Side-chain swaps in a nanobody against a bacterial GIY-YIG domain-containing protein

The starting design is a 121-residue nanobody modelled against a bacterial GIY-YIG domain-containing protein. Its CDR2 and CDR3 loops lie along a strand of the target and reach onto the neighbouring strands and helices.

Target sequence: MYFAYILYSQPFDKYYIGSTSNLQNRIDRHNNGGSRYTRPFRPWALVYSEKFKTGSEAAKREKEIKRYKGGNSFKQLLSGQSHPA

Starting nanobody sequence: EVQLVESGGGLVQPGGSLTLSCAASGFTVSDASMAWYRQAPGKKRELVAGIFNSGNTHYMDSVKGRFTISRDNAKNSVYLQMNSLRAEDTAVYYCARGPGRSIYSAAIQHWGQGTLVTVSS

Backbone model:
């Protein structure tokens, strides 16, 4: 199984969007400083997770969410008002 | 009608343990995302732990290794096992229901009444 996910950094009010085949391992890497982009804004909370059968689908979803650029569609996704499951 | 009823809070010494329970009715916990939030006096409510509809779990950094979220689908309940408790864990703990994929505070559909945990010598 594969996942598209959103992390939230409460101290810095920042979001990070990614995809992975091993959600727990990837989150642990972000919080242990293993990724340059997320290291300065630790700690990160996993606030959204969406499951897919293929890595291609998860990567496509990650790209789609990134295109929201933190706008209304992004906020609706996080609040649970976005529709297609 | 959806209800979330927390129990298990109380007074405990540092280093002690407590188990919080959240009995859910009006929905199936395995179809939802479930979370524990806490709020200490004068502070913002903060995410402690969550379990998504997928079964994946998340913990805030300061409780990782000490707290465990679980669910029991037969009892339609969610638990927070709290070990190695510290004074900074003192707060009102809230059970929260989300829409399956999100445990972000703005996505929470229902909140429990809260149960007080006090960690003091």
């Amino acid at each position: 199984m594969y996942f598209a996910y959103i992390l939230y950094s409460q101290p810095f009010d920042k979001y990070y969007i990614g995809s992975t085949s091993n959600l727990q391992n990837r989150i642990d890497r972000h919080n242990n400083g293993g990724s340059r982009y997320t290291r300065p804004f630790r700690p990160w909370a996993l606030v959204y997770s969406e499951k897919f059968k293929t890595g291609s689908e998860a990567a496509k979803r990650e790209k789609e969410i990134k295109r929201y650029k933190g706008g209304n569609s992004f906020k609706q996704l996080l609040s649970g008002q976005s529709h297609p499951a | 009608e959806v209800q979330l009823v927390e129990s298990g809070g109380g007074l405990v010494q540092p280093g002690g343990s407590l188990t919080l329970s959240c009995a859910a009715s009006g929905f199936t916990v395995s179809d939802a995302s479930m979370a524990w939030y806490r709020q200490a006096p004068g502070k913002k409510r903060e995410l402690v732990a969550g379990i998504f509809n997928s079964g994946n779990t998340h913990y805030m950094d300061s409780v990782k290794g000490r707290f465990t979220i679980s669910r029991d689908n037969a009892k339609n309940s969610v638990y927070l096992q709290m070990n190695s408790l510290r004074a900074e864990d003192t707060a009102v703990y809230y059970c929260a229901r989300g829409p399956g994929r999100s445990i972000y505070s703005a996505a929470i559909q229902h909140w429990g009444q809260g149960t007080l945990v006090t960690v003091s010598s």

Residues are numbered sequentially along each chain, without an antibody numbering scheme. The centre of the site is the target strand from A45 to K51. The binder's F52 and H58 rest on it from CDR2, while R101, S102 and I103 in CDR3 form hydrogen bonds to its backbone. Farther out, the binder's framework residue K64 makes a salt bridge with target D28. All structures and effects described here are computed predictions, and none has been measured in the laboratory.

Each variant is made from the working design, the best so far, and compared with it. Swaps always refer to binder residues.

A107 in CDR3 sits against the target's S79. What happens when A107L puts a larger hydrophobic side chain there?

Result: Predicted affinity decreases, and A107 stays. The variant has no reliable bound model, so its contacts are unknown. Leucine may need more room than the space beside S79 offers.

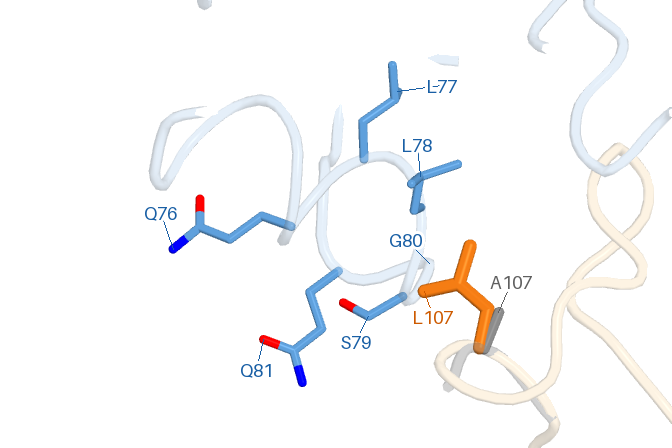
A107L laid onto the earlier design's pose, with the old side chain in gray, the new one in orange and target residues Q76 to Q81 in blue. Throughout, dashed lines are the polar contacts of just the one model drawn; a bond that most other predictions lack is treated as absent in the text.

Y104 in CDR3 lies against target Y8, Y15, V47 and L78, and forms a hydrogen bond with Y15. How does the smaller, polar side chain of Y104N compare?

Result: The variant ranks about the same, so the working design keeps Y104. Asparagine still touches V47 and L78 but loses both target tyrosines. This suggests that the ring and its hydrogen bond bring little net benefit.

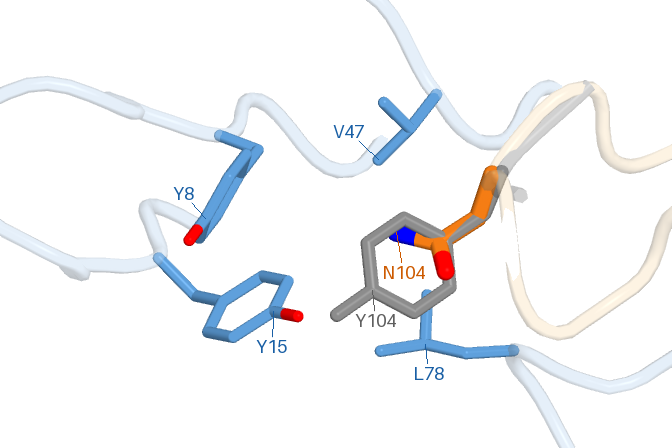
Close-up of Y104N with target Y8, Y15, V47 and L78.

N56 in CDR2 touches the target's F3 and L23. What does N56I, which exchanges an amide for a branched hydrocarbon, do to computed binding?

Result: Computed binding goes up, and N56I joins the working design. Isoleucine touches the same residues. Both are hydrophobic, so they probably suit it better than an amide, which gives up favorable interactions with water when it is covered.

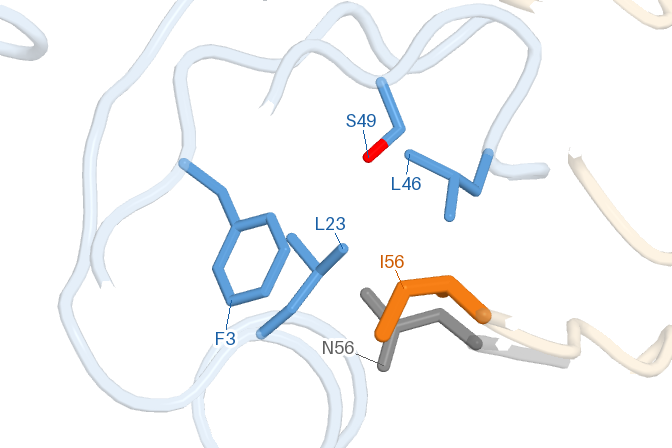
N56I shown with target F3, L23, L46 and S49.

S54 in CDR2 only grazes the target's K51. How does the design fare when S54D adds a negative charge there?

Result: It ranks far worse, and the swap is not kept. No dependable pose emerges. An acid near a lysine looks reasonable, and the known contacts do not explain the drop.

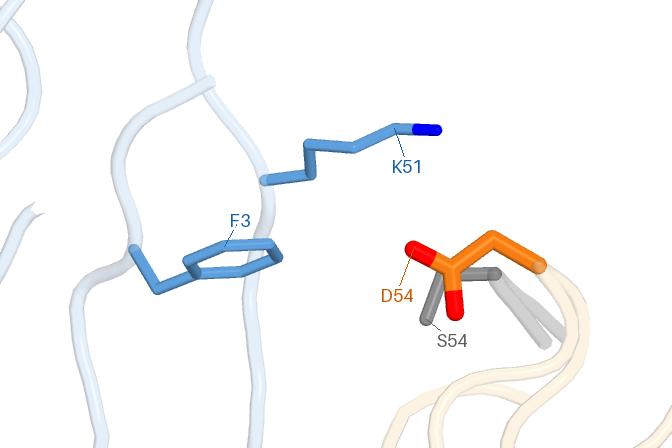
S54D overlaid on the earlier design's pose, with target F3 and K51.

The binder's Y104 still covers target Y8, Y15, V47 and L78, with its hydrogen bond to Y15. What follows from Y104L, which removes both ring and hydroxyl?

Result: Predicted affinity is higher, and Y104L is carried forward alongside N56I. Leucine reaches the same target residues without the hydrogen bond. Nearby, binder P99 takes over from A107 against target S79, and binder S102 settles against target L78. Leucine may fit this hydrophobic patch more comfortably than tyrosine while covering more of it than asparagine does.

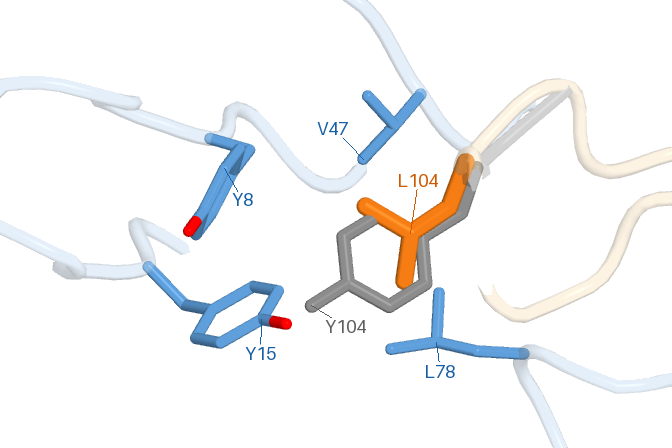
Y104L among target residues Y8, Y15, V47 and L78.

The side chain of S102 in CDR3 forms hydrogen bonds to the backbone of target V47 and L78, and also rests on L78. What is the effect of S102D?

Result: The swap is expected to reduce affinity greatly, so S102 remains. The variant cannot be placed on the target with confidence. A likely reason is that serine's small hydroxyl can donate a hydrogen bond to a backbone carbonyl, whereas aspartate cannot and would also bury a charge.

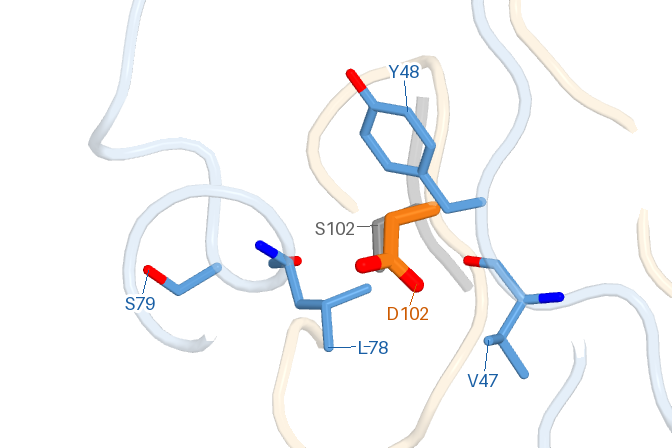
S102D placed on the earlier design's pose, with target V47, Y48, L78 and S79.

F52 in CDR2 stretches across the target's L46, V47, Y48 and S49. How does F52E, with an acid in place of the ring, rank?

Result: It ranks far worse, and the working design keeps F52. The modelled complex is too uncertain to read contacts from. Glutamate presumably cannot replace the broad nonpolar face that phenylalanine lays on the strand.

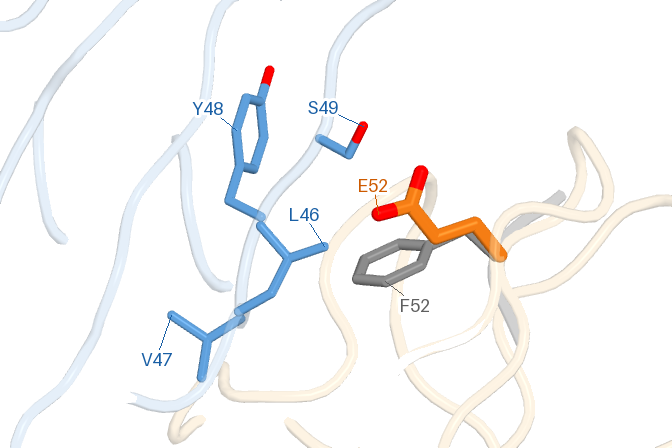
F52E superimposed on the earlier design's pose, beside target L46, V47, Y48 and S49.

The binder's S54 remains at the edge of contact with target K51. What does S54D do in the present working design, which carries L104?

Result: This time predicted affinity increases, and S54D is adopted. Aspartate lies against K51, and the binder's framework residue R45 gains a backbone hydrogen bond to target Q10. Charge attraction may help, although no salt bridge is seen. It cannot be the whole explanation, because the same swap ranks far worse alongside Y104. The contacts do not account for the reversal, which may reflect a dependence on CDR3 or uncertainty in the prediction.

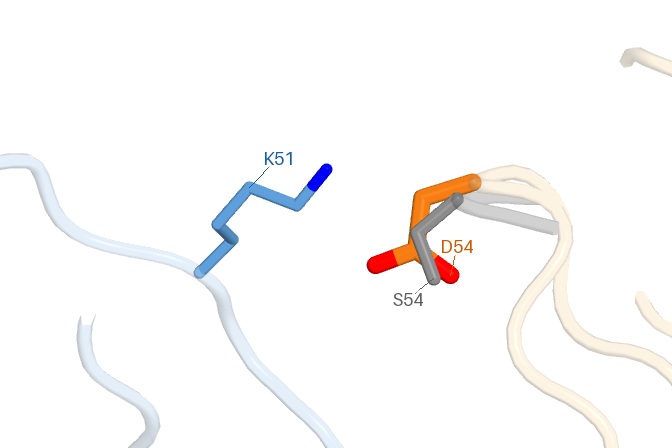
Close-up of S54D and target K51.

T57 in CDR2 has a backbone hydrogen bond to target Q24. R101 in CDR3 lies along target Y48 and E50, pairs its backbone with that of S49, and forms a salt bridge with E50. What happens when T57I and R101N are made together?

Result: Computed binding goes down sharply, and neither swap is kept. There is no trustworthy pose to inspect. Loss of arginine's reach and positive charge is a plausible cause, but this variant cannot separate the two swaps.

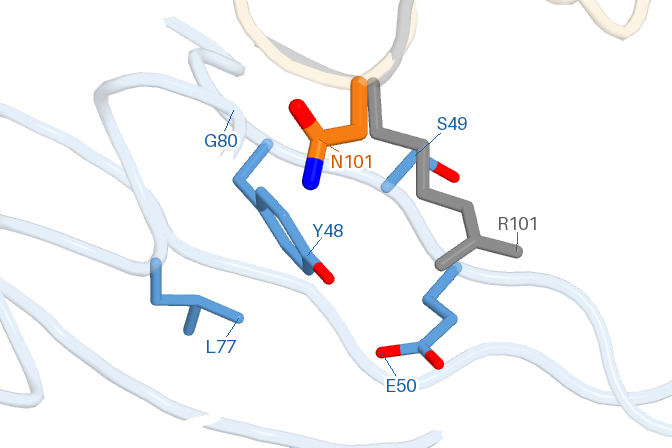
R101N laid onto the earlier design's pose, with target Y48, S49, E50, L77 and G80.

The binder's R101 engages target Y48, S49 and E50, while its L104 covers target Y8, Y15, V47 and L78. How do aromatic side chains at both positions, R101Y and L104W, compare?

Result: Predicted affinity is much lower, so R101 and L104 stay. The binding geometry is left unresolved. Tyrosine cannot form the salt bridge, and tryptophan may be too bulky for the patch; either or both could be responsible.

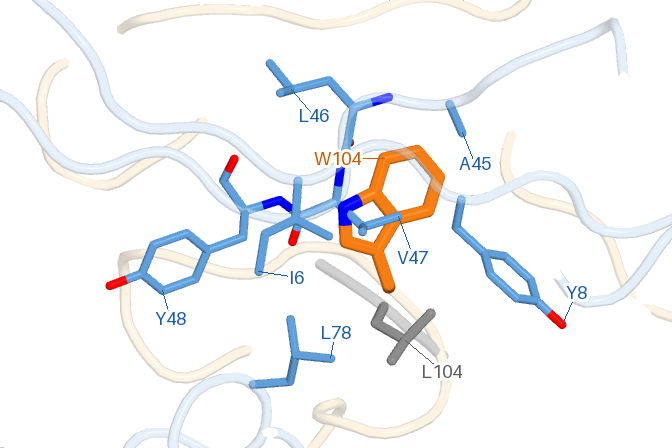
L104W overlaid on the earlier design's pose, with target I6, Y8, A45 to Y48 and L78.

D54 in the binder now rests against target K51. What does reversing its charge with D54K do?

Result: Predicted affinity decreases steeply, and D54 is retained. No reliable complex is obtained. Repulsion between the two lysines is a reasonable inference, though the opposite outcomes of S54D warn that charge alone does not govern this position.

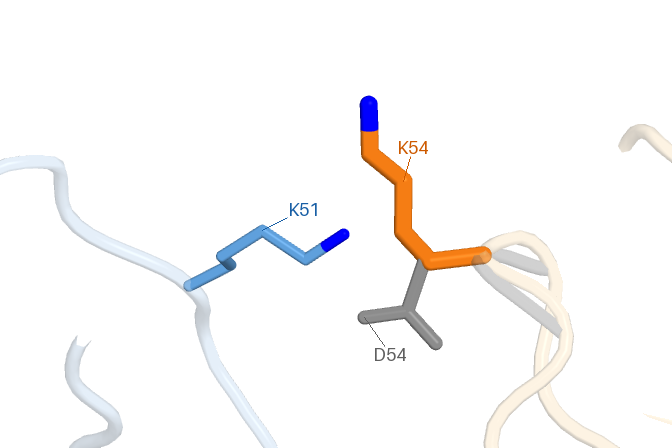
D54K placed on the earlier design's pose, next to target K51.

The binder's T57 has its backbone hydrogen bond to target Q24, and S105 in CDR3 makes no lasting contact with the target. What comes of combining T57I with S105E?

Result: The pair is expected to enhance affinity, and both swaps enter the working design. I57 loses the hydrogen bond and only brushes Q24, E105 just reaches target Q10, and the binder's framework residue D61 gains a contact with target N31. These light contacts do not clearly explain the gain, and neither swap can be credited alone. Because T57I is tolerated here, R101N becomes the likelier cause of the earlier drop.

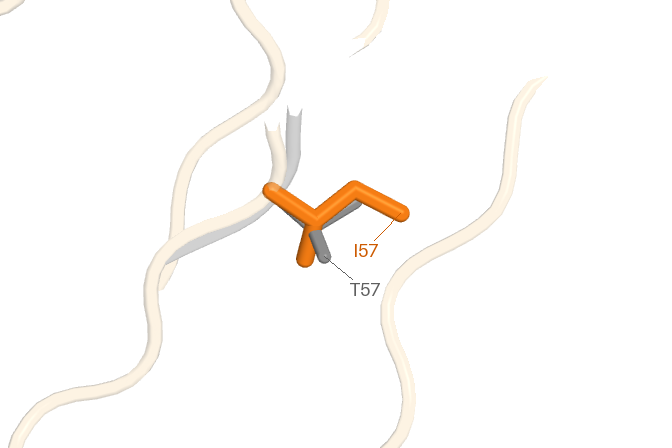
Close-up of T57I, with no target residue near enough to be drawn.

H58 in CDR2 sits on target A45 and L46 and forms a hydrogen bond to the backbone of L46. How does H58F, with its nonpolar ring, compare?

Result: Computed binding is essentially unchanged, and H58 stays. Phenylalanine loses the hydrogen bond but keeps A45 and L46 and adds target I27, while binder M60 meets target P43. The extra packing may make up for the lost bond.

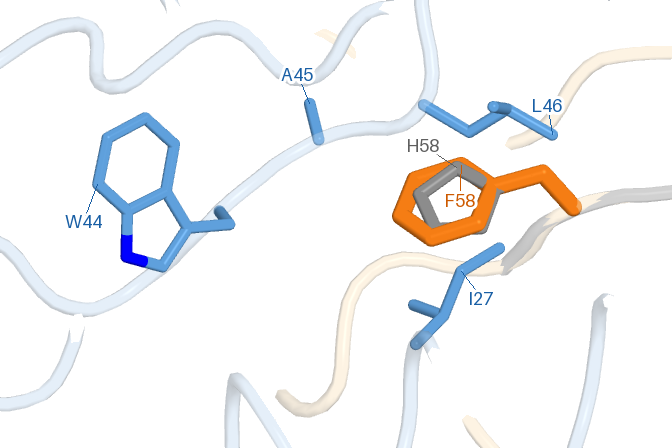
H58F shown with target I27, W44, A45 and L46.

Starting again from H58, with its contacts to target A45 and L46 and its hydrogen bond, what does the branched side chain of H58I do?

Result: The variant ranks far worse and is set aside. Isoleucine touches only L46, with no hydrogen bond. Taken with the phenylalanine variant, this suggests that a flat ring matters here and that hydrophobicity alone is not enough.

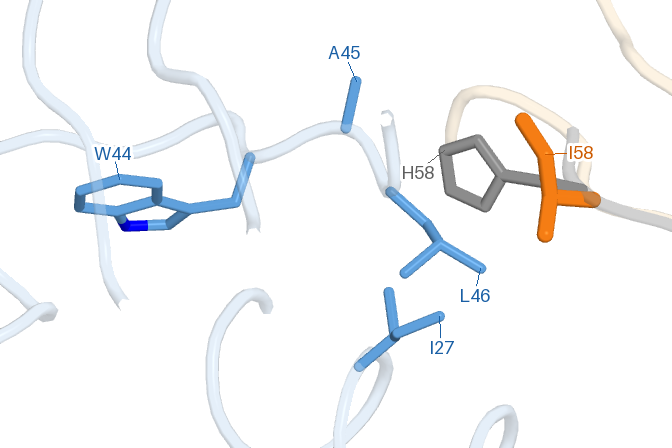
H58I shown with target I27, W44, A45 and L46.

The binder's R101 still lies on target Y48, pairs with the backbone of S49 and holds its salt bridge to E50. What is the effect of R101D on its own?

Result: Predicted affinity is far lower, and R101 is kept. Although the variant yields no credible pose, a short acid would be expected to lose the packing on Y48 and to repel E50. This single swap supports the idea that losing arginine also hurts the double variants containing R101N and R101Y.

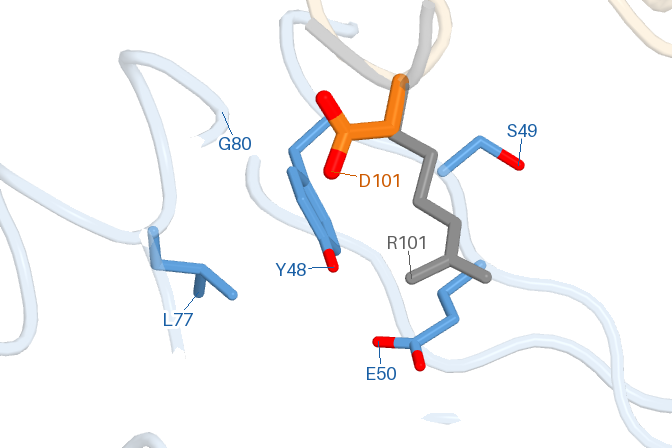
R101D superimposed on the earlier design's pose, with target Y48, S49, E50, L77 and G80.

I56 in the binder leans on target F3 and L23. What happens with I56T, which keeps a branched side chain but makes it smaller and more polar?

Result: Predicted affinity holds about level, and the working design keeps I56. Threonine makes only glancing contacts with target F3, L23, L46, S49 and K51. Since it matches isoleucine, which outranks asparagine, branching next to the backbone may matter here as much as hydrophobicity.

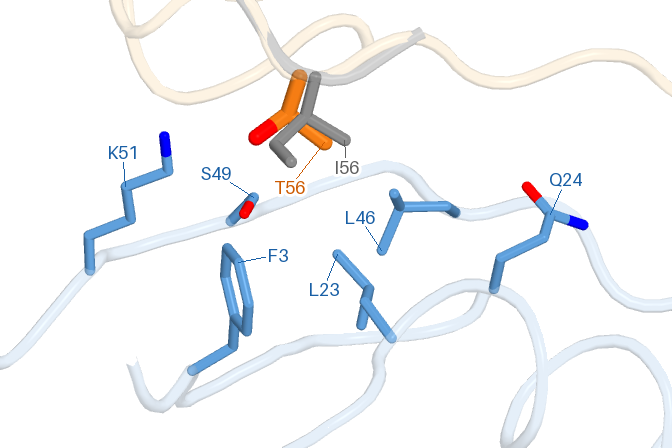
Close-up of I56T with target F3, L23, Q24, L46, S49 and K51.

The best design overall carries S54D, N56I, T57I, Y104L and S105E. It ranks far better than the starting design, and its interface is predicted with confidence.

Final nanobody sequence: EVQLVESGGGLVQPGGSLTLSCAASGFTVSDASMAWYRQAPGKKRELVAGIFNDGIIHYMDSVKGRFTISRDNAKNSVYLQMNSLRAEDTAVYYCARGPGRSILEAAIQHWGQGTLVTVSS

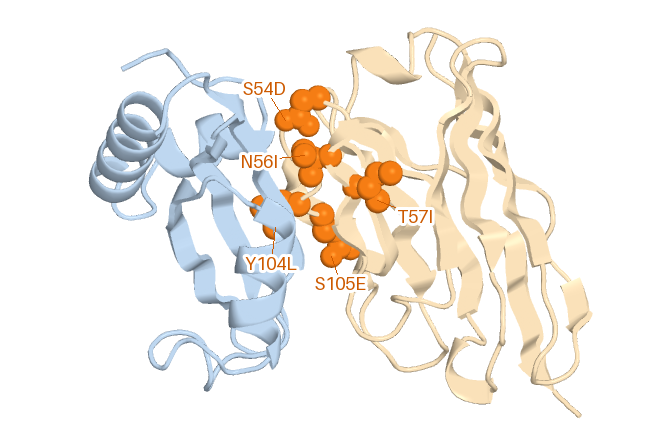
The whole final complex, with the target in pale blue, the binder in pale orange and the side chains that differ from the start as orange spheres.

The predictions favor a binder that follows the target strand from A45 to K51 and covers the hydrophobic patches beside it. In CDR3, that means a long, positive arginine at 101 for target Y48 and E50, a small hydrogen-bonding serine at 102, and I103 pairing its backbone with target V47. At 104, leucine is favored over tyrosine or asparagine against target Y8, Y15, V47 and L78. In CDR2, the predictions favor phenylalanine at 52, a flat ring such as histidine or phenylalanine at 58, and isoleucine or threonine at 56. Aspartate at 54 is favored only with L104 present, and I57 and E105 are supported only as a pair.

The predictions argue against acids at binder positions 52, 101 and 102, lysine at 54, isoleucine at 58 and leucine at 107. They also favor judging a side chain by its fit in the current design, since a hydrogen bond can be dispensable and the same swap can rank differently after a change elsewhere.